# A Nanobody Against a DUF1844 Domain-Containing Protein

The target was a DUF1844 domain-containing protein from an unclassified Candidatus Omnitrophota bacterium.

Target sequence: MEEEKKNFVPPEPDFTFFVTTLSLQASIALGQIANPATSKTEIDLVQAKFLIDTLGMLQDKTKGNLNDGEYKLLENLLYDLRSIYLSKEKGEKK

Starting nanobody, numbered sequentially along the chain: QVQLVESGGGLVQAEGSLRLSCLVSGDISYYFYIGWYRQAPGKQREFVARIYTLDVINYADSVRGRFTISKDNSKKTLYLQMGSLQPEDTAVYYCRLLSSGSYWGQGTQVTVSS

Co-folded model of the target and the binder:
Amino acid sequence: MEEEKKNFVPPEPDFTFFVTTLSLQASIALGQIANPATSKTEIDLVQAKFLIDTLGMLQDKTKGNLNDGEYKLLENLLYDLRSIYLSKEKGEKK
Amino acid sequence: QVQLVESGGGLVQAEGSLRLSCLVSGDISYYFYIGWYRQAPGKQREFVARIYTLDVINYADSVRGRFTISKDNSKKTLYLQMGSLQPEDTAVYYCRLLSSGSYWGQGTQVTVSS
């Protein structure tokens, strides 16, 4: 029973998997998910902005080449992340 | 296209426990997270708990240590196990899925009496 090469088959790499992985990293930087290395919720707005801007760059570069599900997911991800970023940015500026 | 139906709400005494369920139906090929939100009378809807893709979980500070979110993919069901309930937990609890759409259930009422 142990002759299988893989105990665990990762999902096929695709656009949806890629952008949701980046969105998880942005959510960590926005303090929405605990940092796995520290087990603490911390905010890093510089990193969050970089990751969100990266997702925006991907939206621009992929324009016209995404299926409807991919396009709408990326749009929803960016809307959600940008809303959180602006809220956190306001709270940090005095 | 996607429907979320919550159940399991009710009246419970303070320090009691309750388990909410959210049945997911429809085609969800892509998603970022599924989770629970709540809205108390006269207040804004607030985050309670989420399971992100890759099974990463986050809780609001007000429920951390008392509530547990989980899911059963084979049953297409999201759960919220609520323990040590207080009157401040009284609210309508909503299931939410963020995917190619932003979907909400109709809500289930939880009332915690003192």
């Amino acid at each position: 029973m142990e002759e299988e090469k893989k105990n665990f088959v990762p999902p096929e790499p695709d656009f949806t998997f890629f952008v949701t992985t980046l969105s998880l990293q942005a959510s960590i930087a926005l303090g929405q998910i605990a940092n796995p290395a520290t087990s603490k919720t911390e905010i890093d707005l510089v990193q969050a902005k970089f990751l969100i801007d990266t997702l925006g760059m991907l939206q621009d570069k992929t324009k016209g080449n995404l299926n409807d599900g991919e396009y709408k997911l990326l749009e929803n991800l960016l809307y959600d992340l940008r809303s959180i970023y602006l809220s956190k940015e306001k709270g940090e500026k005095k | 296209q996607v429907q979320l139906v919550e159940s399991g709400g009710g009246l419970v005494q303070a320090e009691g426990s309750l388990r909410l369920s959210c049945l997911v139906s429809g085609d969800i090929s892509y998603y970022f997270y599924i989770g629970w939100y709540r809205q108390a009378p006269g207040k804004q809807r607030e985050f309670v708990a989420r399971i992100y893709t890759l099974d990463v979980i986050n809780y609001a500070d007000s429920v951390r240590g008392r509530f547990t979110i989980s899911k059963d993919n084979s049953k297409k069901t999201l759960y919220l196990q609520m323990g040590s309930l207080q009157p401040e937990d009284t609210a309508v609890y909503y299931c939410r899925l963020l995917s190619s759409g932003s979907y909400w259930g109709q809500g289930t009422q939880v009332t915690v009496s003192s």

All structures and binding outcomes here were computed predictions, and none was measured in an assay.

## Round 1: Y33F, L54F and S100G

When Y33F, L54F and S100G were introduced into the starting nanobody, predicted binding was weakened. The mutations removed a hydroxyl in CDR1, added a ring in CDR2 and removed a side chain in CDR3. Neither design had a reliable binding pose, so contacts could not explain the decline. The starting sequence remained the running best.

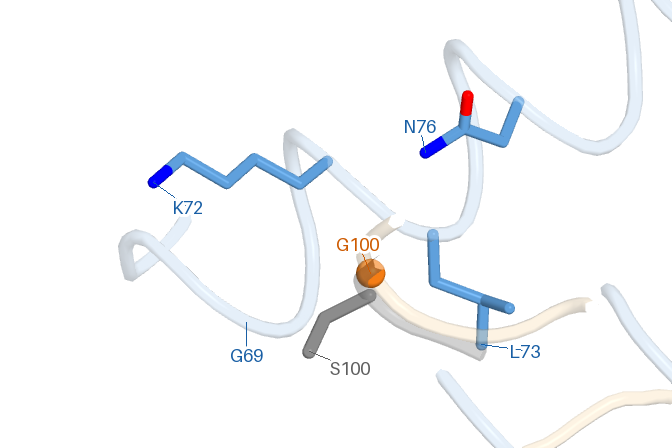
S100G near target Gly69, Lys72, Leu73 and Asn76, with the old side chain in gray, the new in orange and target residues in blue. Dashes in these pictures mark polar contacts in a single prediction; the text goes by what most predictions agree on, which may be fewer bonds.

## Round 2: L54R

With L54R made alone, binding was likely to be far better. A well-defined complex appeared, in which this CDR2 arginine lay against target Phe17, Thr21 and Leu24 and hydrogen-bonded to Thr20, Thr21 and the Phe17 backbone. Arginine probably suited this mixed surface because its stem offered nonpolar contact while its tip donated hydrogen bonds, which leucine and phenylalanine side chains cannot do. The variant became the running best.

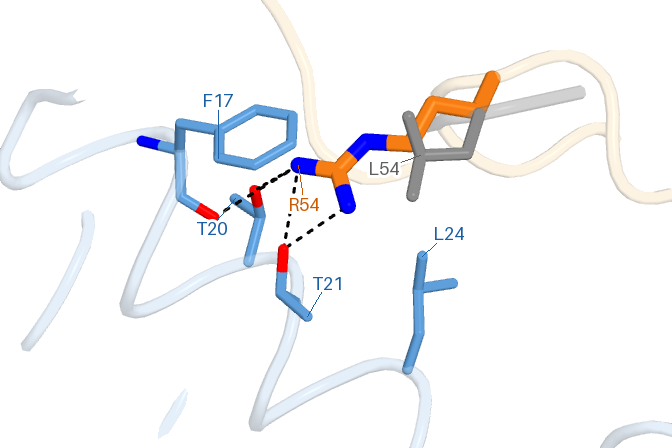
L54R beside target Phe17, Thr20, Thr21 and Leu24.

## Round 3: Y30H, Y33H and R54D

Y30H, Y33H and R54D, compared with the running best, were predicted to reduce affinity greatly, and the pose became uncertain. In CDR1, Tyr30 had touched target Thr16 and Leu73, and Tyr33 had hydrogen-bonded to target Asp80. Aspartate at 54 lacked both the reach and the donors of arginine, making it a plausible culprit, though the three effects could not be separated. None was kept.

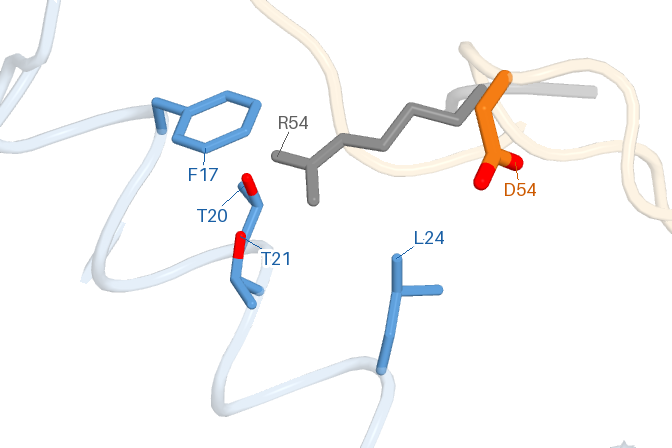
R54D laid onto the earlier design's pose, with target Phe17, Thr20, Thr21 and Leu24.

## Round 4: S102Y

The binder was changed by S102Y, and a large predicted impairment followed. Ser102, in CDR3, had only grazed target Asn76, and the tyrosine variant had no dependable pose. Losing so small a contact did not explain the result, though the ring may have fitted poorly among its neighbours in this design. Serine stayed.

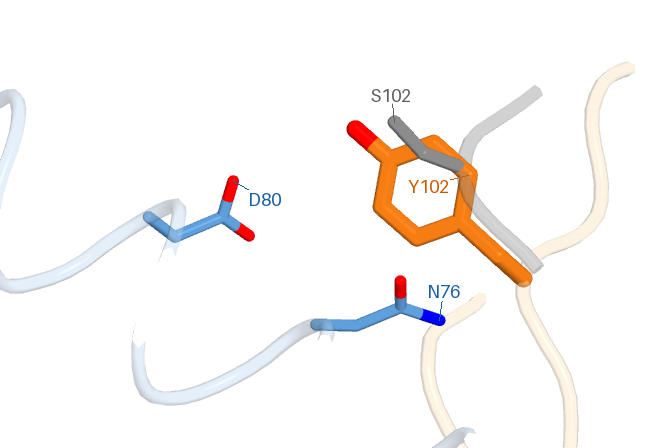
S102Y near target Asn76 and Asp80.

## Round 5: Y52E

With Y52E in place, modelled binding was far weaker than for the running best. Tyr52, in CDR2, had rested against target Leu24 and Ile33, whereas glutamate gave no clear pose. A carboxylate was presumably a poor substitute for a ring on these nonpolar side chains, where it would shed water without gaining a partner. The mutation was dropped.

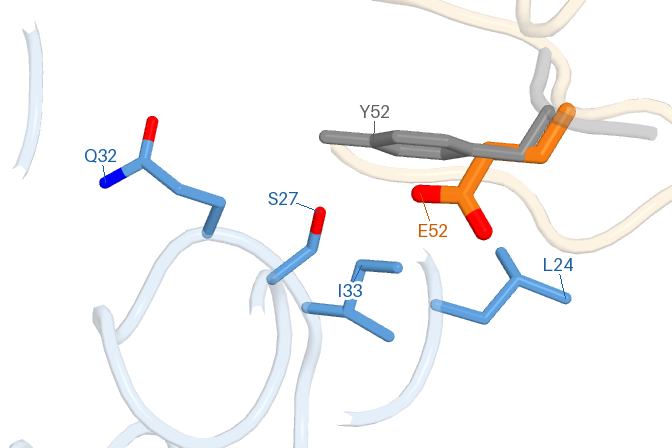
Y52E laid onto the earlier design's pose, with target Leu24, Ser27, Gln32 and Ile33.

## Round 6: F32I

Taken alone, the F32I variant was expected to bind much less tightly than the running best. The binder's Phe32, in CDR1, had nestled among target Thr20, Ser23, Leu24 and Leu77, and isoleucine left the pose unresolved. Hydrophobicity was apparently not enough, as a shorter, branched side chain could hardly fill the space of a flat ring. Phenylalanine was retained.

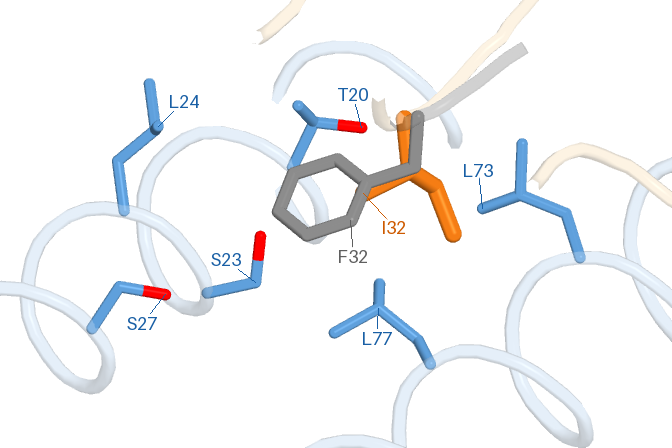
F32I among target Thr20, Ser23, Leu24, Ser27, Leu73 and Leu77.

## Round 7: F32Y

When F32Y was introduced, predicted binding was weakened. Tyrosine kept the same four neighbours and added hydrogen bonds to target Ser27 and the backbones of Ser23 and Leu24. Those bonds may not have repaid the cost of burying a hydroxyl against a helix whose backbone was already paired. The running best was unchanged.

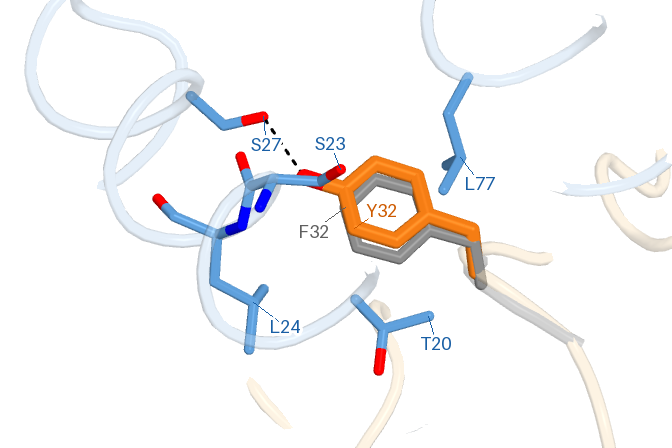
F32Y among target Thr20, Ser23, Leu24, Ser27 and Leu77.

## Round 8: Y33K, T53V and S99A

Once Y33K, T53V and S99A were made, binding was likely to be better. Lys33 formed a salt bridge with target Asp80, replacing the tyrosine's hydrogen bond and ring contact. Val53, in CDR2, met target Leu24 as threonine had, but with a wholly nonpolar side chain. Ala99, in CDR3, kept the hydrogen bond to target Asn76, which came from the binder's backbone.

Elsewhere, the binder's Arg50 lost a hydrogen bond to target Gln32, and Arg54 lost its bond to the Phe17 backbone and its nonpolar contact with Thr21. Charge pairing and a better match to Leu24 could have outweighed these losses, but no mutation was isolated. All three were carried forward.

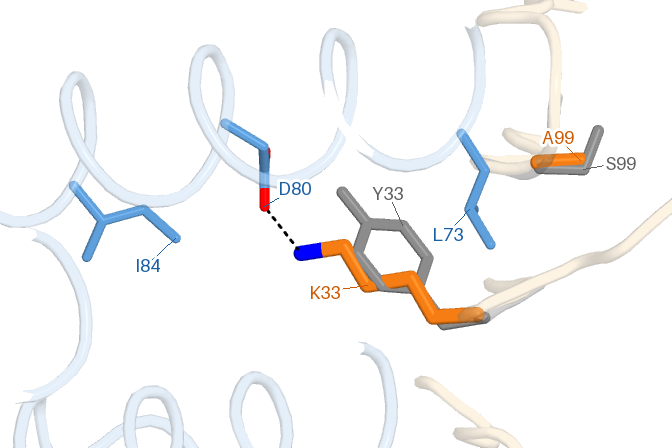
S99A and Y33K with target Leu73, Asp80 and Ile84.

## Round 9: S29D

S29D was predicted to preserve affinity for the target. Ser29, in CDR1, had made no steady contact, and aspartate only brushed target Gly69. The position probably lay too near the rim for the charge to matter, and the mutation was not adopted.

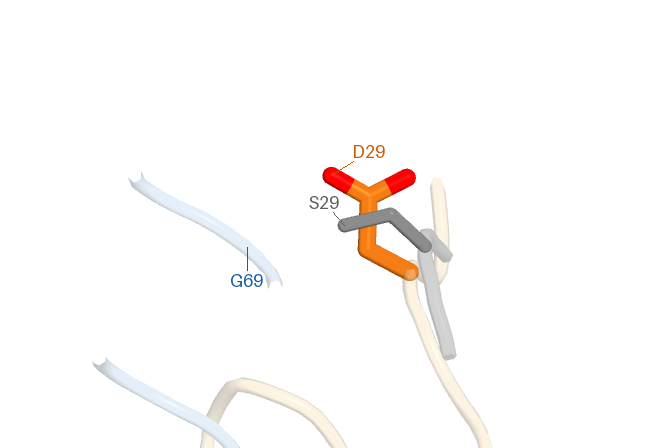
S29D near target Gly69.

## Round 10: Y30T, Y52V and A99N

The binder was changed by Y30T, Y52V and A99N, and predicted binding was severely impaired, with no trustworthy pose. Tyr30 had covered target Thr16, Gly69, Glu70 and Leu73, while Tyr52 had covered Leu24 and Ile33. Shrinking both rings probably removed much of the contact surface, and Asn99 might also have disturbed the backbone bond to target Asn76. All three were discarded.

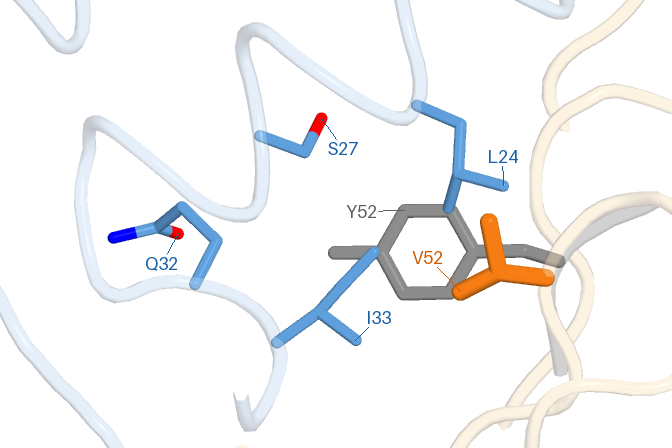
Y52V beside target Leu24, Ser27, Gln32 and Ile33.

## Round 11: L98Q

With L98Q in place, computed binding was far weaker than for the running best. Leu98, in CDR3, had pressed against target Asn76 and Asp80, and glutamine gave no settled pose. Although these neighbours were polar, the site seemed to need a nonpolar side chain fitted against the helix. Leucine stayed.

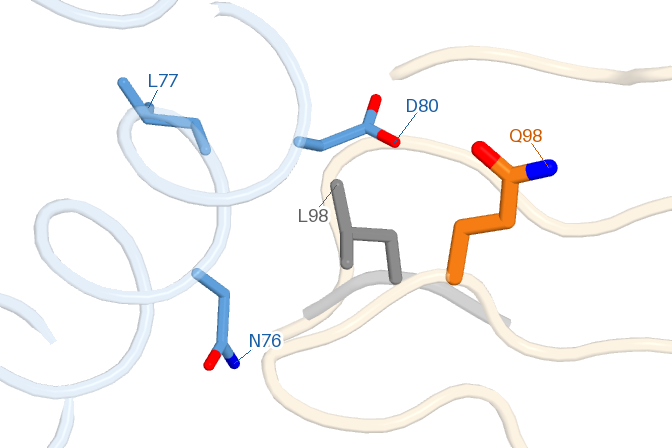
L98Q beside target Asn76, Leu77 and Asp80.

## Round 12: Y52W and V53T

The variant carrying Y52W and V53T was expected to bind less tightly than the running best. Tryptophan reached target Ser27 and Gln32 as well as Leu24 and Ile33, and Thr53 still touched Leu24. The binder's Arg54 regained contact with Leu24 and the Phe17 backbone, but its Tyr30 left Gly69 and Glu70 and its Val56 left Ile33. The larger ring may have shifted the binder, or the restored hydroxyl at 53 may have been costly. Neither was kept.

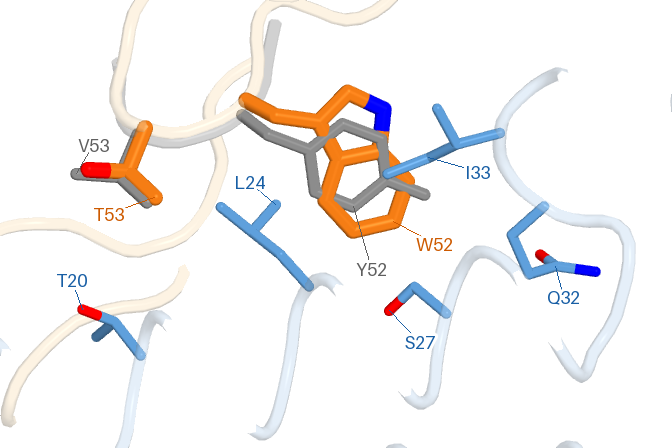
Y52W and V53T with target Thr20, Leu24, Ser27, Gln32 and Ile33.

## Round 13: S29T, N58K and L98R

When S29T, N58K and L98R were introduced, predicted binding was sharply weakened and the pose became unreliable. Ser29 had no steady contact to lose, but Asn58, in CDR2, had hydrogen-bonded to the backbone of target Gln32. Arg98 offered no rescue despite nearby target Asp80, consistent with a preference for leucine there, though Lys58 could have shared the blame. The set was rejected.

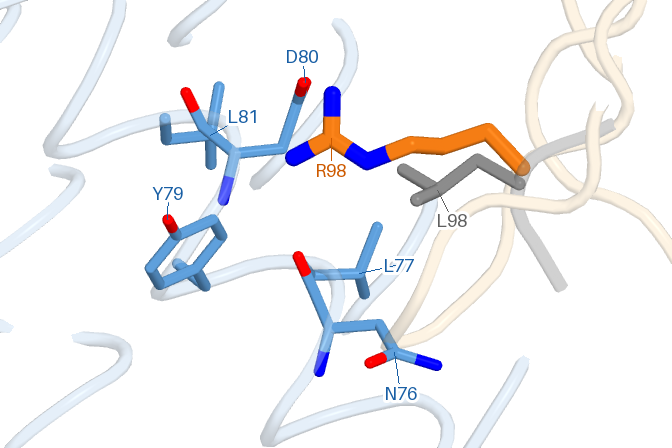
L98R laid onto the earlier design's pose, with target Asn76, Leu77, Tyr79, Asp80 and Leu81.

## Round 14: Y31F and S102Y

With Y31F and S102Y made together, binding was likely to be better. Phe31, in CDR1, only skimmed target Thr20, as tyrosine had. Tyr102 replaced serine's faint touch on target Asn76 with contact against Tyr79 and Asp80 and a hydrogen bond to Asp80, while the binder's Arg96 lost its salt bridge to that aspartate.

S102Y alone had fared badly in round 4, so its effect appeared to depend on context. Lys33 replacing a bulky tyrosine beside Asp80 might have made room, or Y31F might have contributed. Both mutations entered the running best.

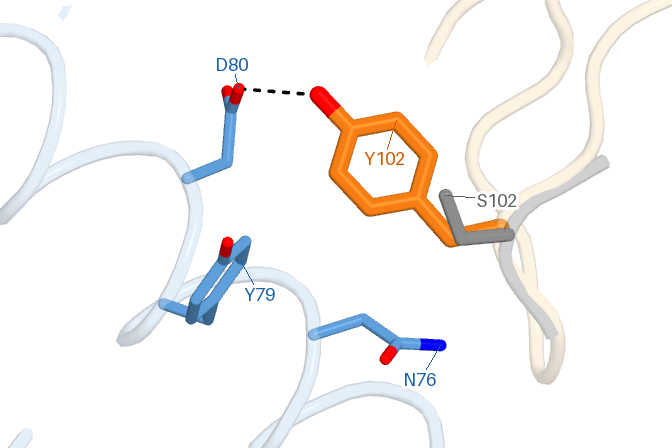
S102Y beside target Asn76, Tyr79 and Asp80.

## Round 15: R54T

R54T was predicted to reduce affinity greatly. Arg54 had lain against target Phe17 and hydrogen-bonded to Thr20 and Thr21, and threonine yielded no credible pose. Though able to donate a hydrogen bond, it was probably too short to span these partners. Arginine was retained.

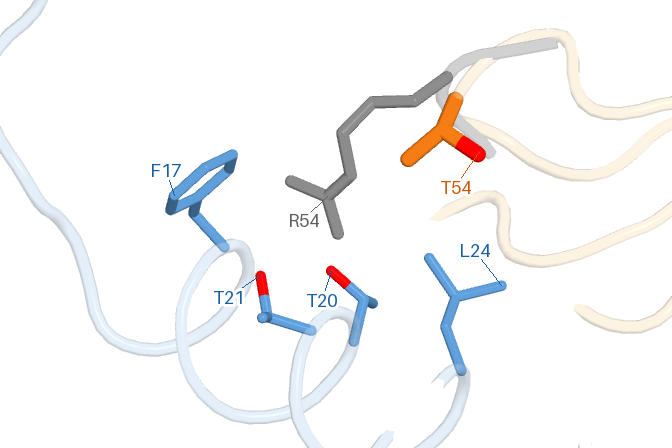
R54T near target Phe17, Thr20, Thr21 and Leu24.

## Round 16: V56I

The binder was changed by V56I, with no net effect on predicted binding. This CDR2 residue kept its contact with target Ile33 and now reached Leu24, while Arg54 recovered contact with Leu24 and the Phe17 backbone. The site evidently tolerated an extra carbon without rewarding it, and valine stayed.

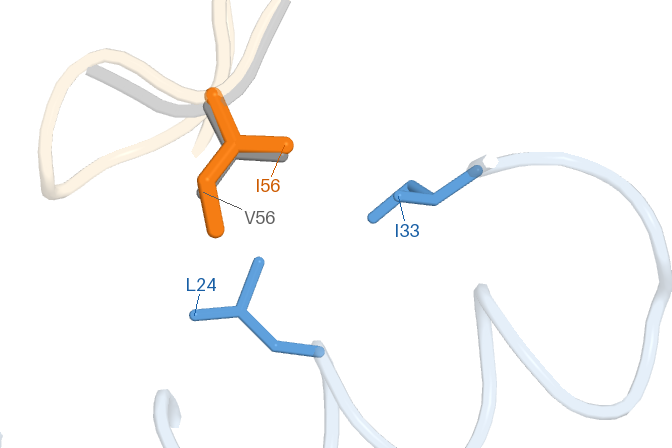
V56I beside target Leu24 and Ile33.

## Round 17: Y30H

With Y30H in place, modelled binding was about the same as for the running best. Histidine covered target Thr16, Gly69, Glu70 and Leu73 as tyrosine had, and exchanged a hydrogen bond to Asn67 for one to Thr16. Either polar ring seemed adequate, suggesting that the other mutations had driven the loss in round 3. Tyrosine was kept.

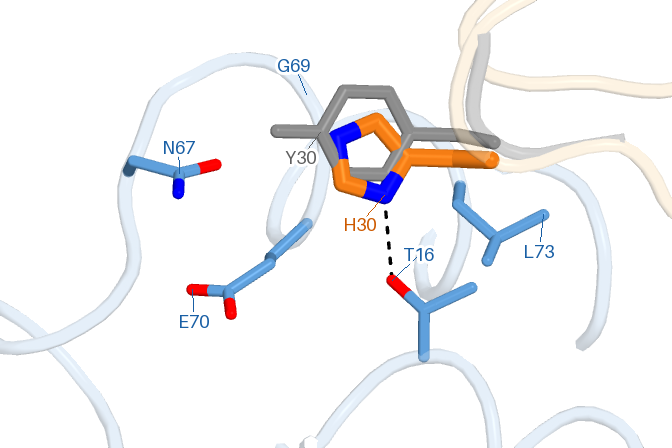
Y30H among target Thr16, Asn67, Gly69, Glu70 and Leu73.

## Round 18: F32M

Taken alone, the F32M variant was expected to bind less tightly than the running best. Methionine touched the same target residues, Thr20, Ser23, Leu24 and Leu77, so contacts did not explain the loss. Its flexible chain may have filled the site less snugly than a rigid ring. The mutation was set aside.

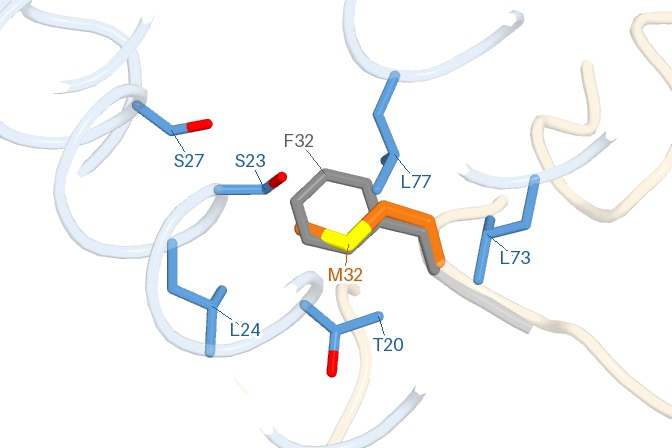
F32M among target Thr20, Ser23, Leu24, Ser27, Leu73 and Leu77.

## Round 19: Y52N

When Y52N was introduced, predicted binding was greatly weakened, and no firm pose remained. Tyr52 had spanned target Leu24, Ser27 and Ile33. Neutral asparagine fared badly, as glutamate had, which pointed to the missing ring more than to charge. Tyrosine stayed.

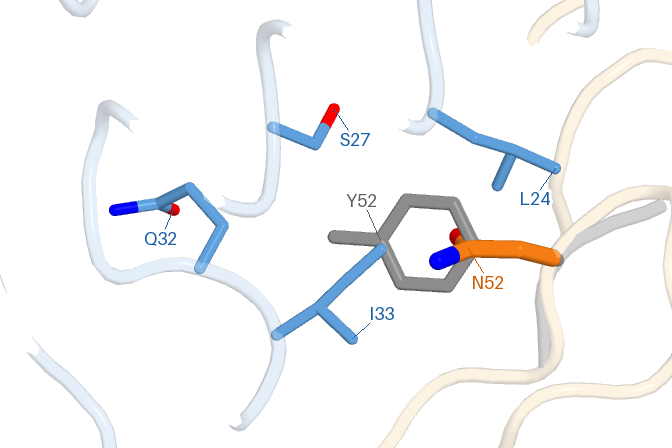
Y52N laid onto the earlier design's pose, with target Leu24, Ser27, Gln32 and Ile33.

## The final design

The overall best came from round 14 and carried Y31F, Y33K, T53V, L54R, S99A and S102Y. It was predicted to bind far better than the starting nanobody, through a confidently modelled interface.

Final sequence: QVQLVESGGGLVQAEGSLRLSCLVSGDISYFFKIGWYRQAPGKQREFVARIYVRDVINYADSVRGRFTISKDNSKKTLYLQMGSLQPEDTAVYYCRLLASGYYWGQGTQVTVSS

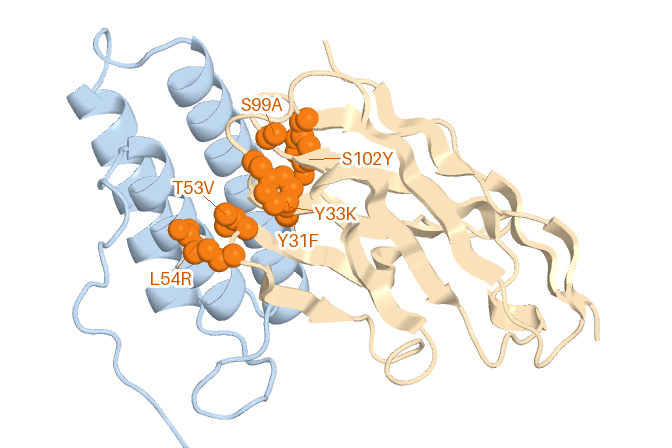
The final complex, with the target pale blue, the binder pale orange and side chains that differ from the start as orange spheres.

## What the target wants from a binder

The predictions favored three anchors on the target surface around Leu24: a long hydrogen-bond donor, Arg54, reaching Phe17, Thr20 and Thr21; a nonpolar ring, Phe32, between Leu24 and Leu77; and a tyrosine-sized ring at 52 across Leu24 and Ile33. The binder's Val53 and Val56 added nonpolar contact, and its Asn58 bonded to the target's Gln32 backbone.

Along the target helix bearing Asn76 and Asp80, they favored nonpolar Leu98 and backbone hydrogen bonds from binder positions 99 and 100 to Asn76. Lys33 and Tyr102 both engaged Asp80, although each helped only as part of a group of mutations. Position 30 accepted tyrosine or histidine, and 29 and 56 tolerated modest changes.

The predictions disfavored short side chains at 54, polar ones at 98, loss of the ring at 52 and every replacement tried at 32. Added contacts did not reliably improve predicted binding, and fit in size and polarity appeared to be the better guide.